# Side-chain replacements in a nanobody against a helix-turn-helix protein

The target was a helix-turn-helix type 11 domain-containing protein from Gammaproteobacteria.

Target sequence: MSEHSKTKTSFYRRLYVAWLISQGANSVPKIIETTGMPRRTAQDTLAAIHELDIDMENTNGTYRVVNWGAVNQSWVDTHIQQIRNVLGYP

Starting nanobody, numbered sequentially along the chain: QWQLVESGGGLVQAGGSLRLSCTASGFTFSTYNMGWYRQTAGNEREWVAFILTDGFTLYADSVKGRFTISRDNAKNTVYLQMNSLKPEDTAVYYCATRKVGFGGELSWGQGTPVTVSS

In silico complex, binder last:
């Protein structure tokens, strides 16, 4: 059962959405369809990813990750099960 | 009544292959996303793969390049082709879908056991 802070869950959600984009789930509809999150949550998360210094491009609603910045992408890739568990995503 | 029935599990040696099937009934299969999950004793179920209604696929890092999810909407069936199997792939495999749309609880099958011997 997850008892994680809002700070951690917000941080992990941004990591998860950036990861989804990197895997080709690169639009708001795809992110919603993959995660089940509300549209507003997906949009707010996308808008907040830059706060981690992850650079993204948006071309007509299609996103791609340009630069992971200070975030270790390999750690995200290998810990995605943990990230999903923290977020409560099935 | 929603029903998901997995099949195709068994014992296989490392390096081998298995194809799992999951047949769905009681709902409009073509309009739901499907996924495969697996669980080892004493652990939480872990996600393996998703396939969306438009055919988009997504894989956990641990199976990427070895496993392929596919669907046949005419047969109400989702498949998991598992190649280059490793002992750590040993688990009970479940198919799943969301019963109440995108944000609801997953509806699970009964599972099919897979054992990969070294």
């Amino acid at each position: 059962m997850s008892e994680h802070s809002k700070t951690k869950t917000s941080f992990y959600r941004r990591l998860y959405v950036a990861w989804l984009i990197s895997q080709g789930a690169n639009s708001v509809p795809k992110i919603i369809e993959t995660t089940g999150m509300p549209r507003r949550t997906a949009q707010d998360t996308l808008a907040a990813i830059h706060e981690l210094d992850i650079d993204m491009e948006n071309t007509n609603g299609t996103y791609r990750v340009v630069n992971w910045g200070a975030v270790n992408q390999s750690w995200v890739d290998t810990h995605i099960q943990q990230i999903r568990n923290v977020l409560g995503y099935p | 009544q929603w029903q998901l029935v997995e099949s195709g599990g068994g014992l296989v040696q490392a390096g081998g292959s298995l194809r799992l099937s999951c047949t769905a009934s009681g709902f409009t299969f073509s309009t739901y996303n499907m996924g495969w999950y697996r669980q080892t004793a004493g652990n939480e179920r872990e996600w393996v793969a998703f396939i969306l209604t438009d055919g988009f696929t997504l894989y956990a890092d641990s199976v990427k390049g070895r496993f392929t999810i596919s669907r046949d909407n005419a047969k109400n069936t989702v498949y998991l082709q598992m190649n280059s199997l490793k002992p750590e792939d040993t688990a009970v495999y479940y198919c799943a879908t969301r019963k109440v749309g995108f944000g609801g609880e997953l509806s699970w099958g009964q599972g099919t056991p897979v054992t990969v011997s070294s």

Every structure and effect on binding described here was computed, not measured.

## CDR3 and the surface around target K30 and E33

The first variant made the replacement V100->P in the binder's CDR3, where valine had no lasting contact with the target. It was predicted to weaken binding greatly and could not be placed reliably on the target. Proline's rigid backbone may have distorted the loop.

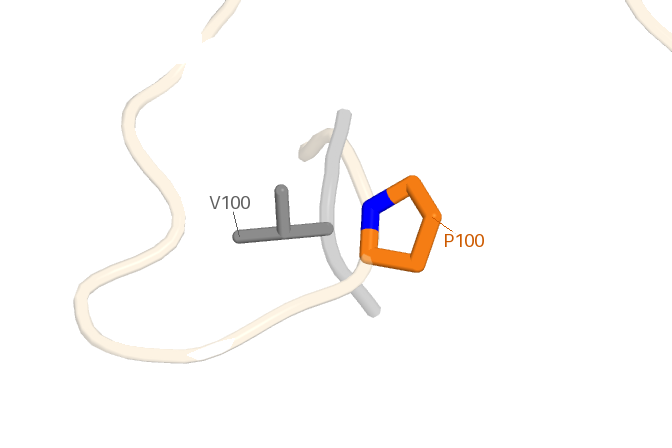
V100->P overlaid on the earlier pose, with the old side chain gray and the new one orange; target residues, blue in close-ups, are too distant to appear. Each close-up shows one of several predicted models, with close polar atoms joined by dashes; some don't hold up in repeat predictions, and the text doesn't count them.

F29->I + L52->D changed a CDR1 residue with no steady target contact and a CDR2 leucine that rested against target K30 and E33. This variant was expected to be a much weaker binder than the starting design. Its pose was uncertain; aspartate might have been repelled by target E33, but the replacements were not tested separately.

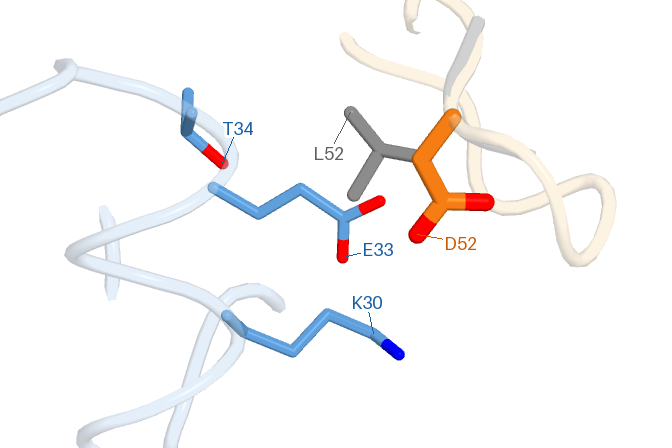
L52->D overlaid on the earlier pose, beside target K30, E33 and T34.

In F29->L + V100->A, neither original residue touched the target consistently. The pair underperformed in silico, leaving the starting design as the current lead. With no dependable pose, contacts could not explain the loss.

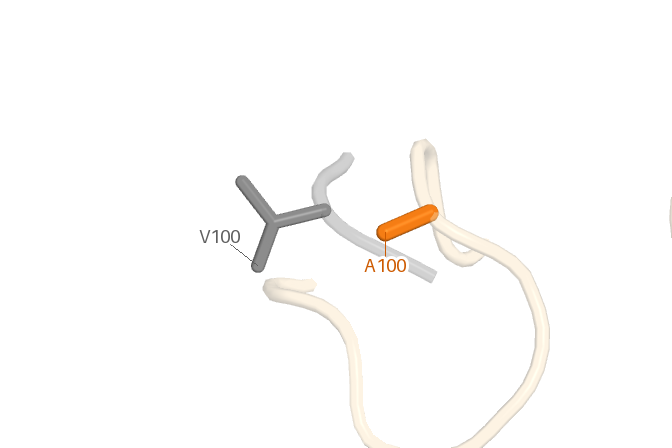
V100->A, with no target residue near enough to draw.

L52->N + L106->F replaced the leucine beside target K30 and E33 and a CDR3 leucine lying against target P90. The combination was expected to reduce affinity sharply, and no clear binding mode emerged. Lost nonpolar contact at binder position 52 or crowding at 106 could have been responsible.

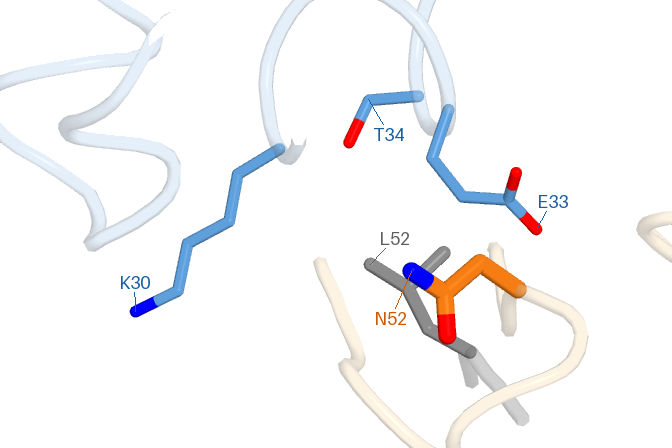
L52->N with target K30, E33 and T34.

## CDR1 and CDR2 along the target helix

N33->Y replaced a CDR1 asparagine that hydrogen-bonded to the backbone of target E33. The variant was predicted to strengthen binding greatly and became the current lead.

Tyrosine traded that bond for packing against target E33 and T34. Binder T53 gained a backbone hydrogen bond and packing with target E33, and binder R98 met target G36, while binder D61 lost contact with the like-charged target D77. The broad ring probably covered the helix better and helped seat the neighboring loops.

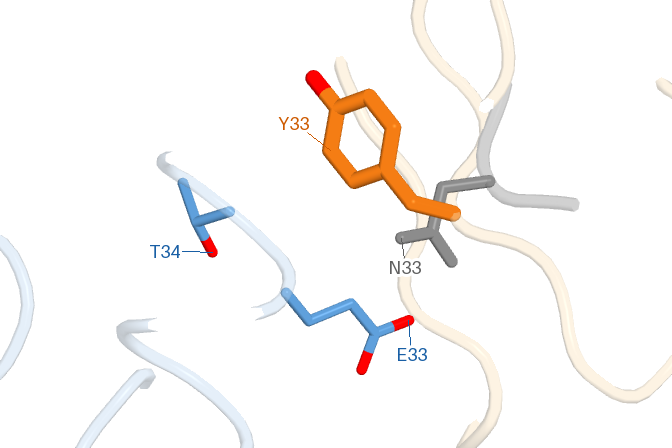
N33->Y with target E33 and T34.

Next, F50->H altered a CDR2 ring that leaned on target T34. Predicted affinity was essentially unchanged, and the current lead kept phenylalanine. Histidine made the same contact, suggesting that a more polar ring could also suit this threonine.

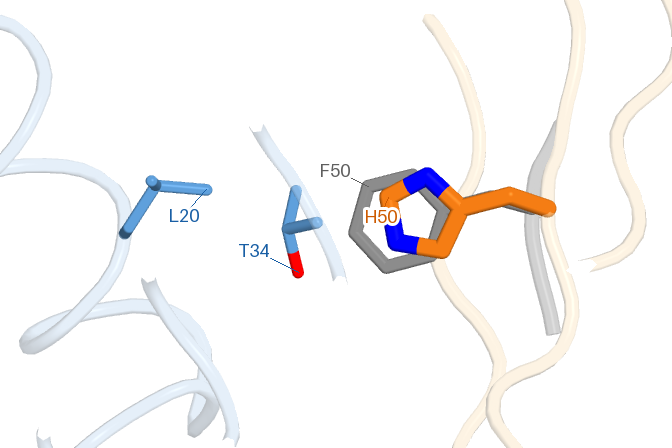
F50->H with target L20 and T34.

L52->Y + F56->Y changed two CDR2 residues, the first touching target K30 and E33, the second target G24 and A25. It underperformed the current lead by a wide margin in silico and had no reliable pose. Tyrosine may have been too bulky for the leucine's site, although the hydroxyl added at binder position 56 could also have mattered.

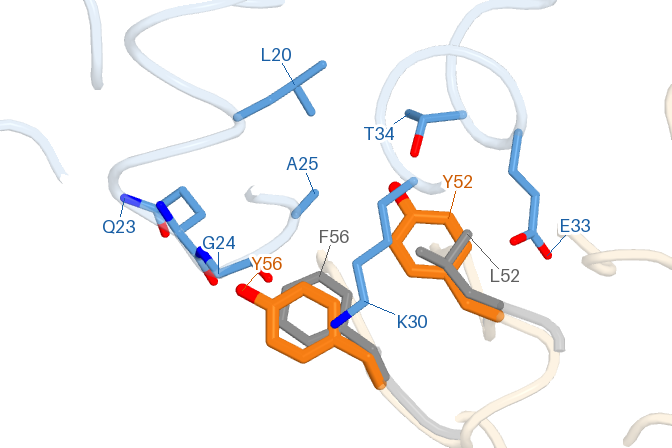
L52->Y + F56->Y overlaid on the earlier pose, near target G24, A25, K30 and E33.

L52->K changed only the leucine against target K30 and E33. A much weaker binder was expected, and its placement was unresolved. Lysine could in principle pair with target E33, but would also bring positive charge near target K30. Taken together, the variants at this position suggested a preference for a compact nonpolar group against the hydrocarbon stems of those charged residues.

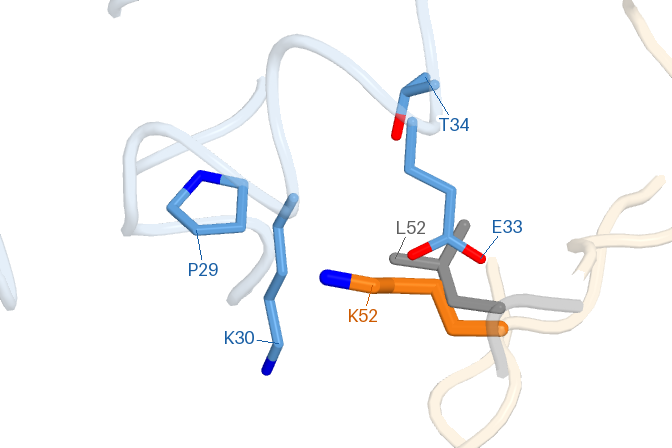
L52->K overlaid on the earlier pose, among target P29, K30, E33 and T34.

## CDR3 and the end of CDR2

K99->E + V100->A reversed the charge of a CDR3 residue with no steady target contact and shortened a valine that, in the current lead, touched target E33. The pair was expected to enhance affinity, and both replacements were carried forward alongside Y33.

Binder E99 likewise found no lasting partner, and A100 still touched target E33, so the contacts did not explain the gain. Neither replacement could be credited alone, particularly as V100->A had underperformed in silico when paired with F29->L in the starting design.

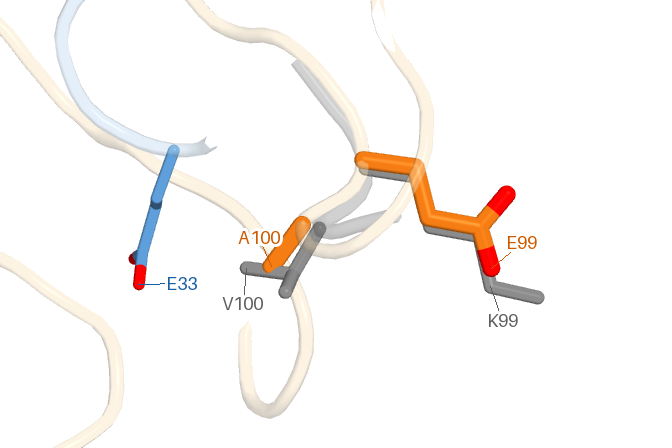
K99->E + V100->A with target E33.

L58->I rearranged a CDR2 side chain nestled against target W19 and Q23. It was predicted to weaken binding relative to the new current lead. Isoleucine kept both partners, so its branch nearer the backbone may simply have fitted less well.

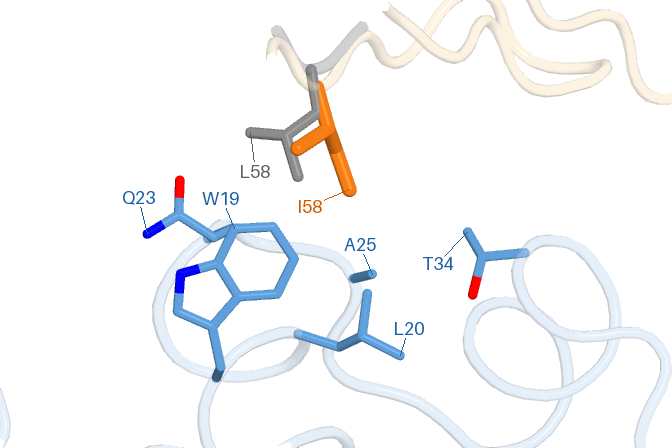
L58->I with target W19, Q23 and their neighbors.

R98->K + G104->E altered two CDR3 residues that engaged the target's main chain. Binder R98 hydrogen-bonded to the backbone of target E33 and T34 and touched G36, while binder G104 made a backbone-to-backbone hydrogen bond with target G36. The variant was expected to reduce affinity greatly.

Lysine kept only the bond to target E33 and reached P90; glutamate lay against target G36 and Y89 without the glycine's bond. Binder Y33 also lost target T34, and binder W108 lost target P90. The new contacts apparently could not make up for those lost.

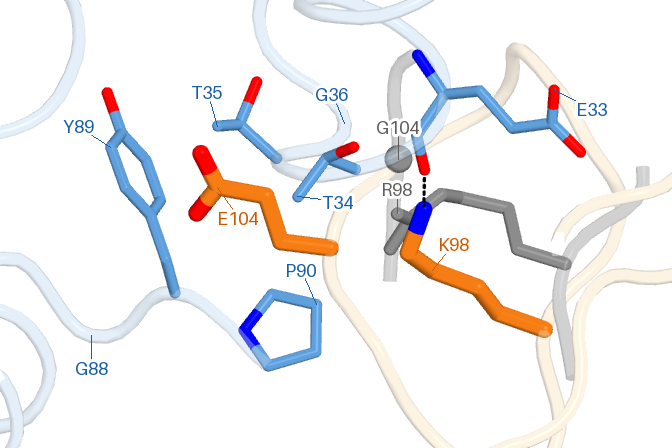
R98->K + G104->E with target E33 through G36, Y89 and P90.

## Ring contacts and the loops at target G24 and G36

Y33->N restored the original CDR1 residue in place of the tyrosine covering target E33 and T34. The reversion heavily underperformed in silico. Asparagine only grazed target E33, and binder T53 lost its backbone hydrogen bond and packing there, supporting the idea that the ring helped position CDR2.

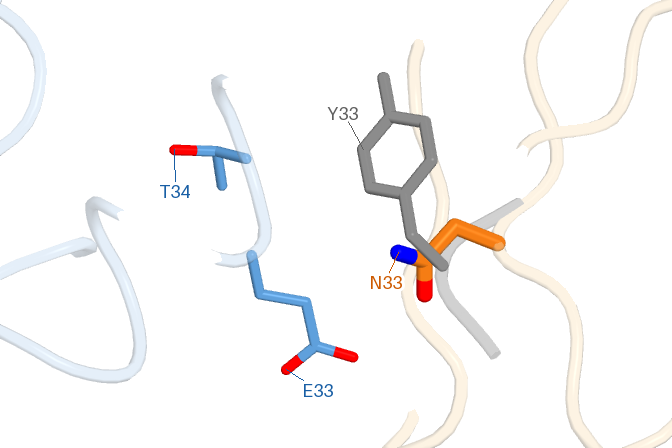
Y33->N with target E33 and T34.

F56->W + R98->F enlarged the ring over target G24 and A25 and removed the arginine bonded to the backbone of target E33 and T34. This was expected to be a far weaker binder. Tryptophan kept the same partners, while phenylalanine met target T35, G36 and P90 but could donate no side-chain hydrogen bonds. Binder G104 also lost its bond to target G36. The missing bonds were a plausible cause, though tryptophan's share remained unknown.

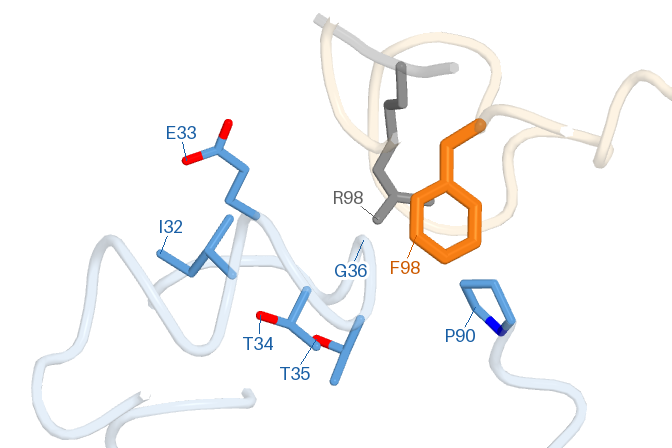
R98->F with target I32 through G36 and P90.

With L58->Y, an aromatic ring took the place of the leucine against target W19 and Q23. Binding was predicted to weaken substantially. Both contacts persisted, as they had with isoleucine, which suggested that this site was sensitive to side-chain shape.

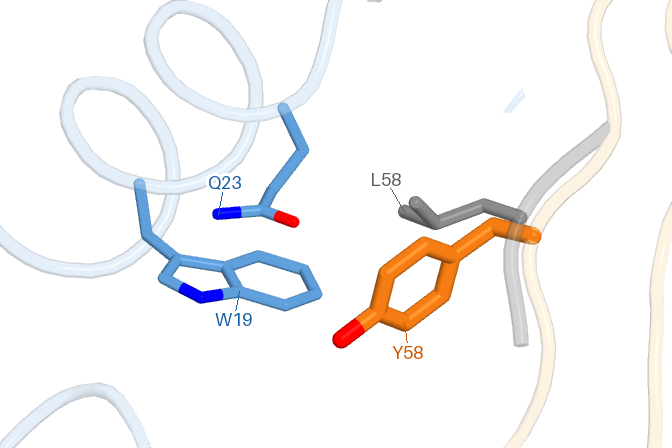
L58->Y with target W19 and Q23.

R98->H + G101->R exchanged the arginine holding the backbone of target E33 and T34 and a CDR3 glycine that brushed target I32. The pair underperformed the current lead in silico. Histidine only skimmed target E33 through T35, and the new arginine scarcely reached target G36. Binder A100 lost its contact with target E33, and binder G104 its bond to target G36. An arginine elsewhere in the loop seemed no substitute for R98.

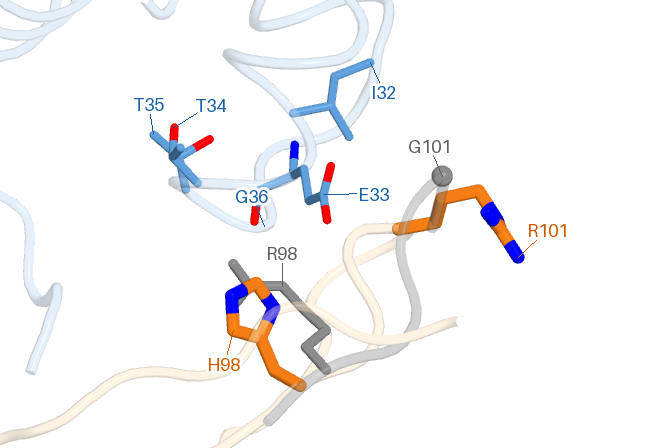
R98->H + G101->R with target I32 through G36.

F56->Q put a flexible amide in place of the ring lying over target G24 and A25. It was expected to reduce affinity considerably. Glutamine hydrogen-bonded to the backbone of target Q23 and touched G24, but no longer A25. Small residues leave a loop's backbone exposed, and a flat ring probably offered more there than the new hydrogen bond did.

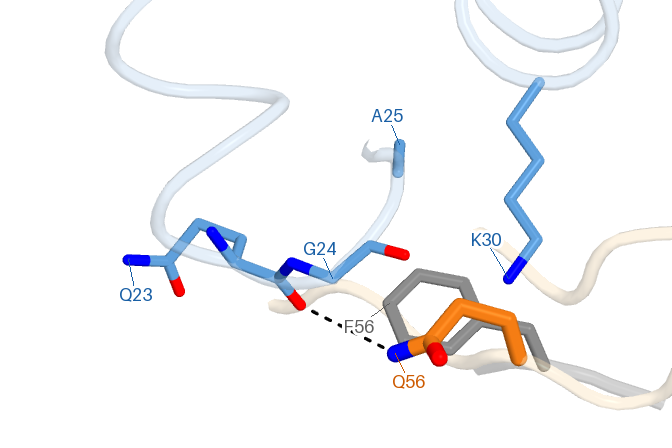
F56->Q with target Q23, G24, A25 and K30.

## The polar network around target E33

Y33->H + R98->Q changed both the ring against target E33 and T34 and the arginine bonded to their backbone. The outcome was a much weaker binder in the predictions, with no trustworthy pose. A smaller ring and a shorter, neutral donor may have loosened the hold on the helix end.

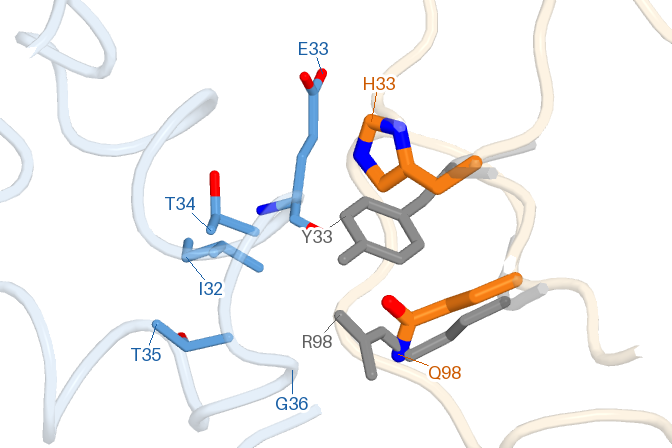
Y33->H + R98->Q with target I32 through G36.

T53->R + D54->E replaced a CDR2 threonine that touched target E33 and hydrogen-bonded to it through side chain and backbone, and an aspartate that formed a salt bridge with target K30. The pair was predicted to weaken binding greatly. Arginine retained only the backbone bond, and glutamate had no steady partner. Although both charges complemented the target, the longer side chains probably missed the required geometry.

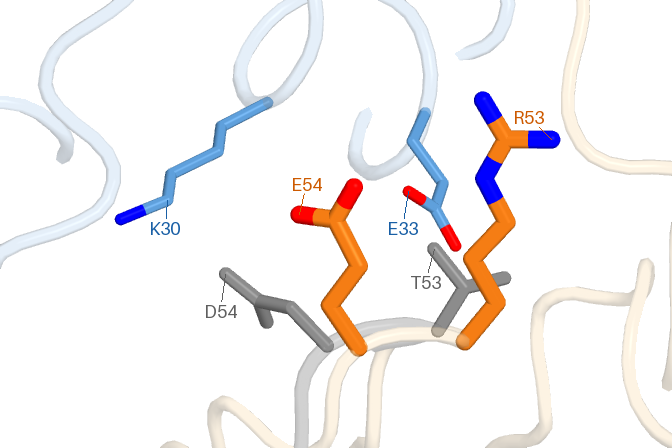
T53->R + D54->E with target K30 and E33.

## The whole interface

The best design carried N33->Y + K99->E + V100->A. It was expected to be a much stronger binder than the starting nanobody, and its interface was modelled with moderate confidence.

Final sequence: QWQLVESGGGLVQAGGSLRLSCTASGFTFSTYYMGWYRQTAGNEREWVAFILTDGFTLYADSVKGRFTISRDNAKNTVYLQMNSLKPEDTAVYYCATREAGFGGELSWGQGTPVTVSS

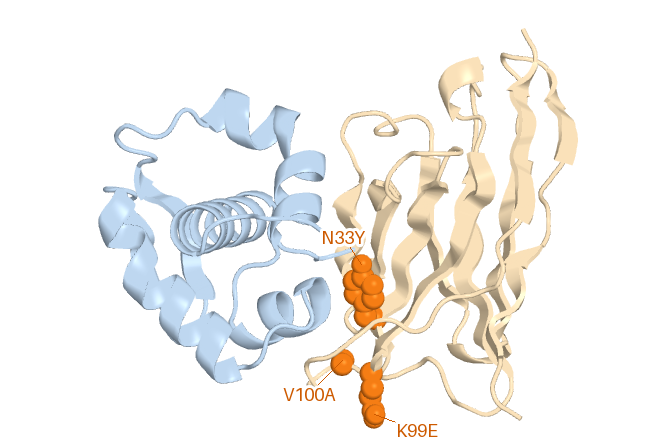
The final complex, with the target pale blue, the binder pale orange and side chains that differ from the start as orange spheres.

The predictions favored a binder that surrounded target E33 and T34: tyrosine at binder position 33, leucine at 52, and arginine at 98 to bond with the target backbone. Short polar residues at binder positions 53 and 54 suited target E33 and K30, and glycine at 104 suited target G36, although these positions, like 98, changed only in paired replacements. Binder E99 and A100 were favored as a pair.

Further along, the predictions preferred binder F56 over target G24 and A25, and binder L58 against target W19 and Q23, while position 50 accepted phenylalanine or histidine. The binder's framework aromatics, W47 against target W19 and R84, and Y37 and W108 against target P90, went untested. The predictions argued against charge at binder position 52, proline at 100, reshaping L58, and exchanging ring contacts at 33 or 56 for polar amides.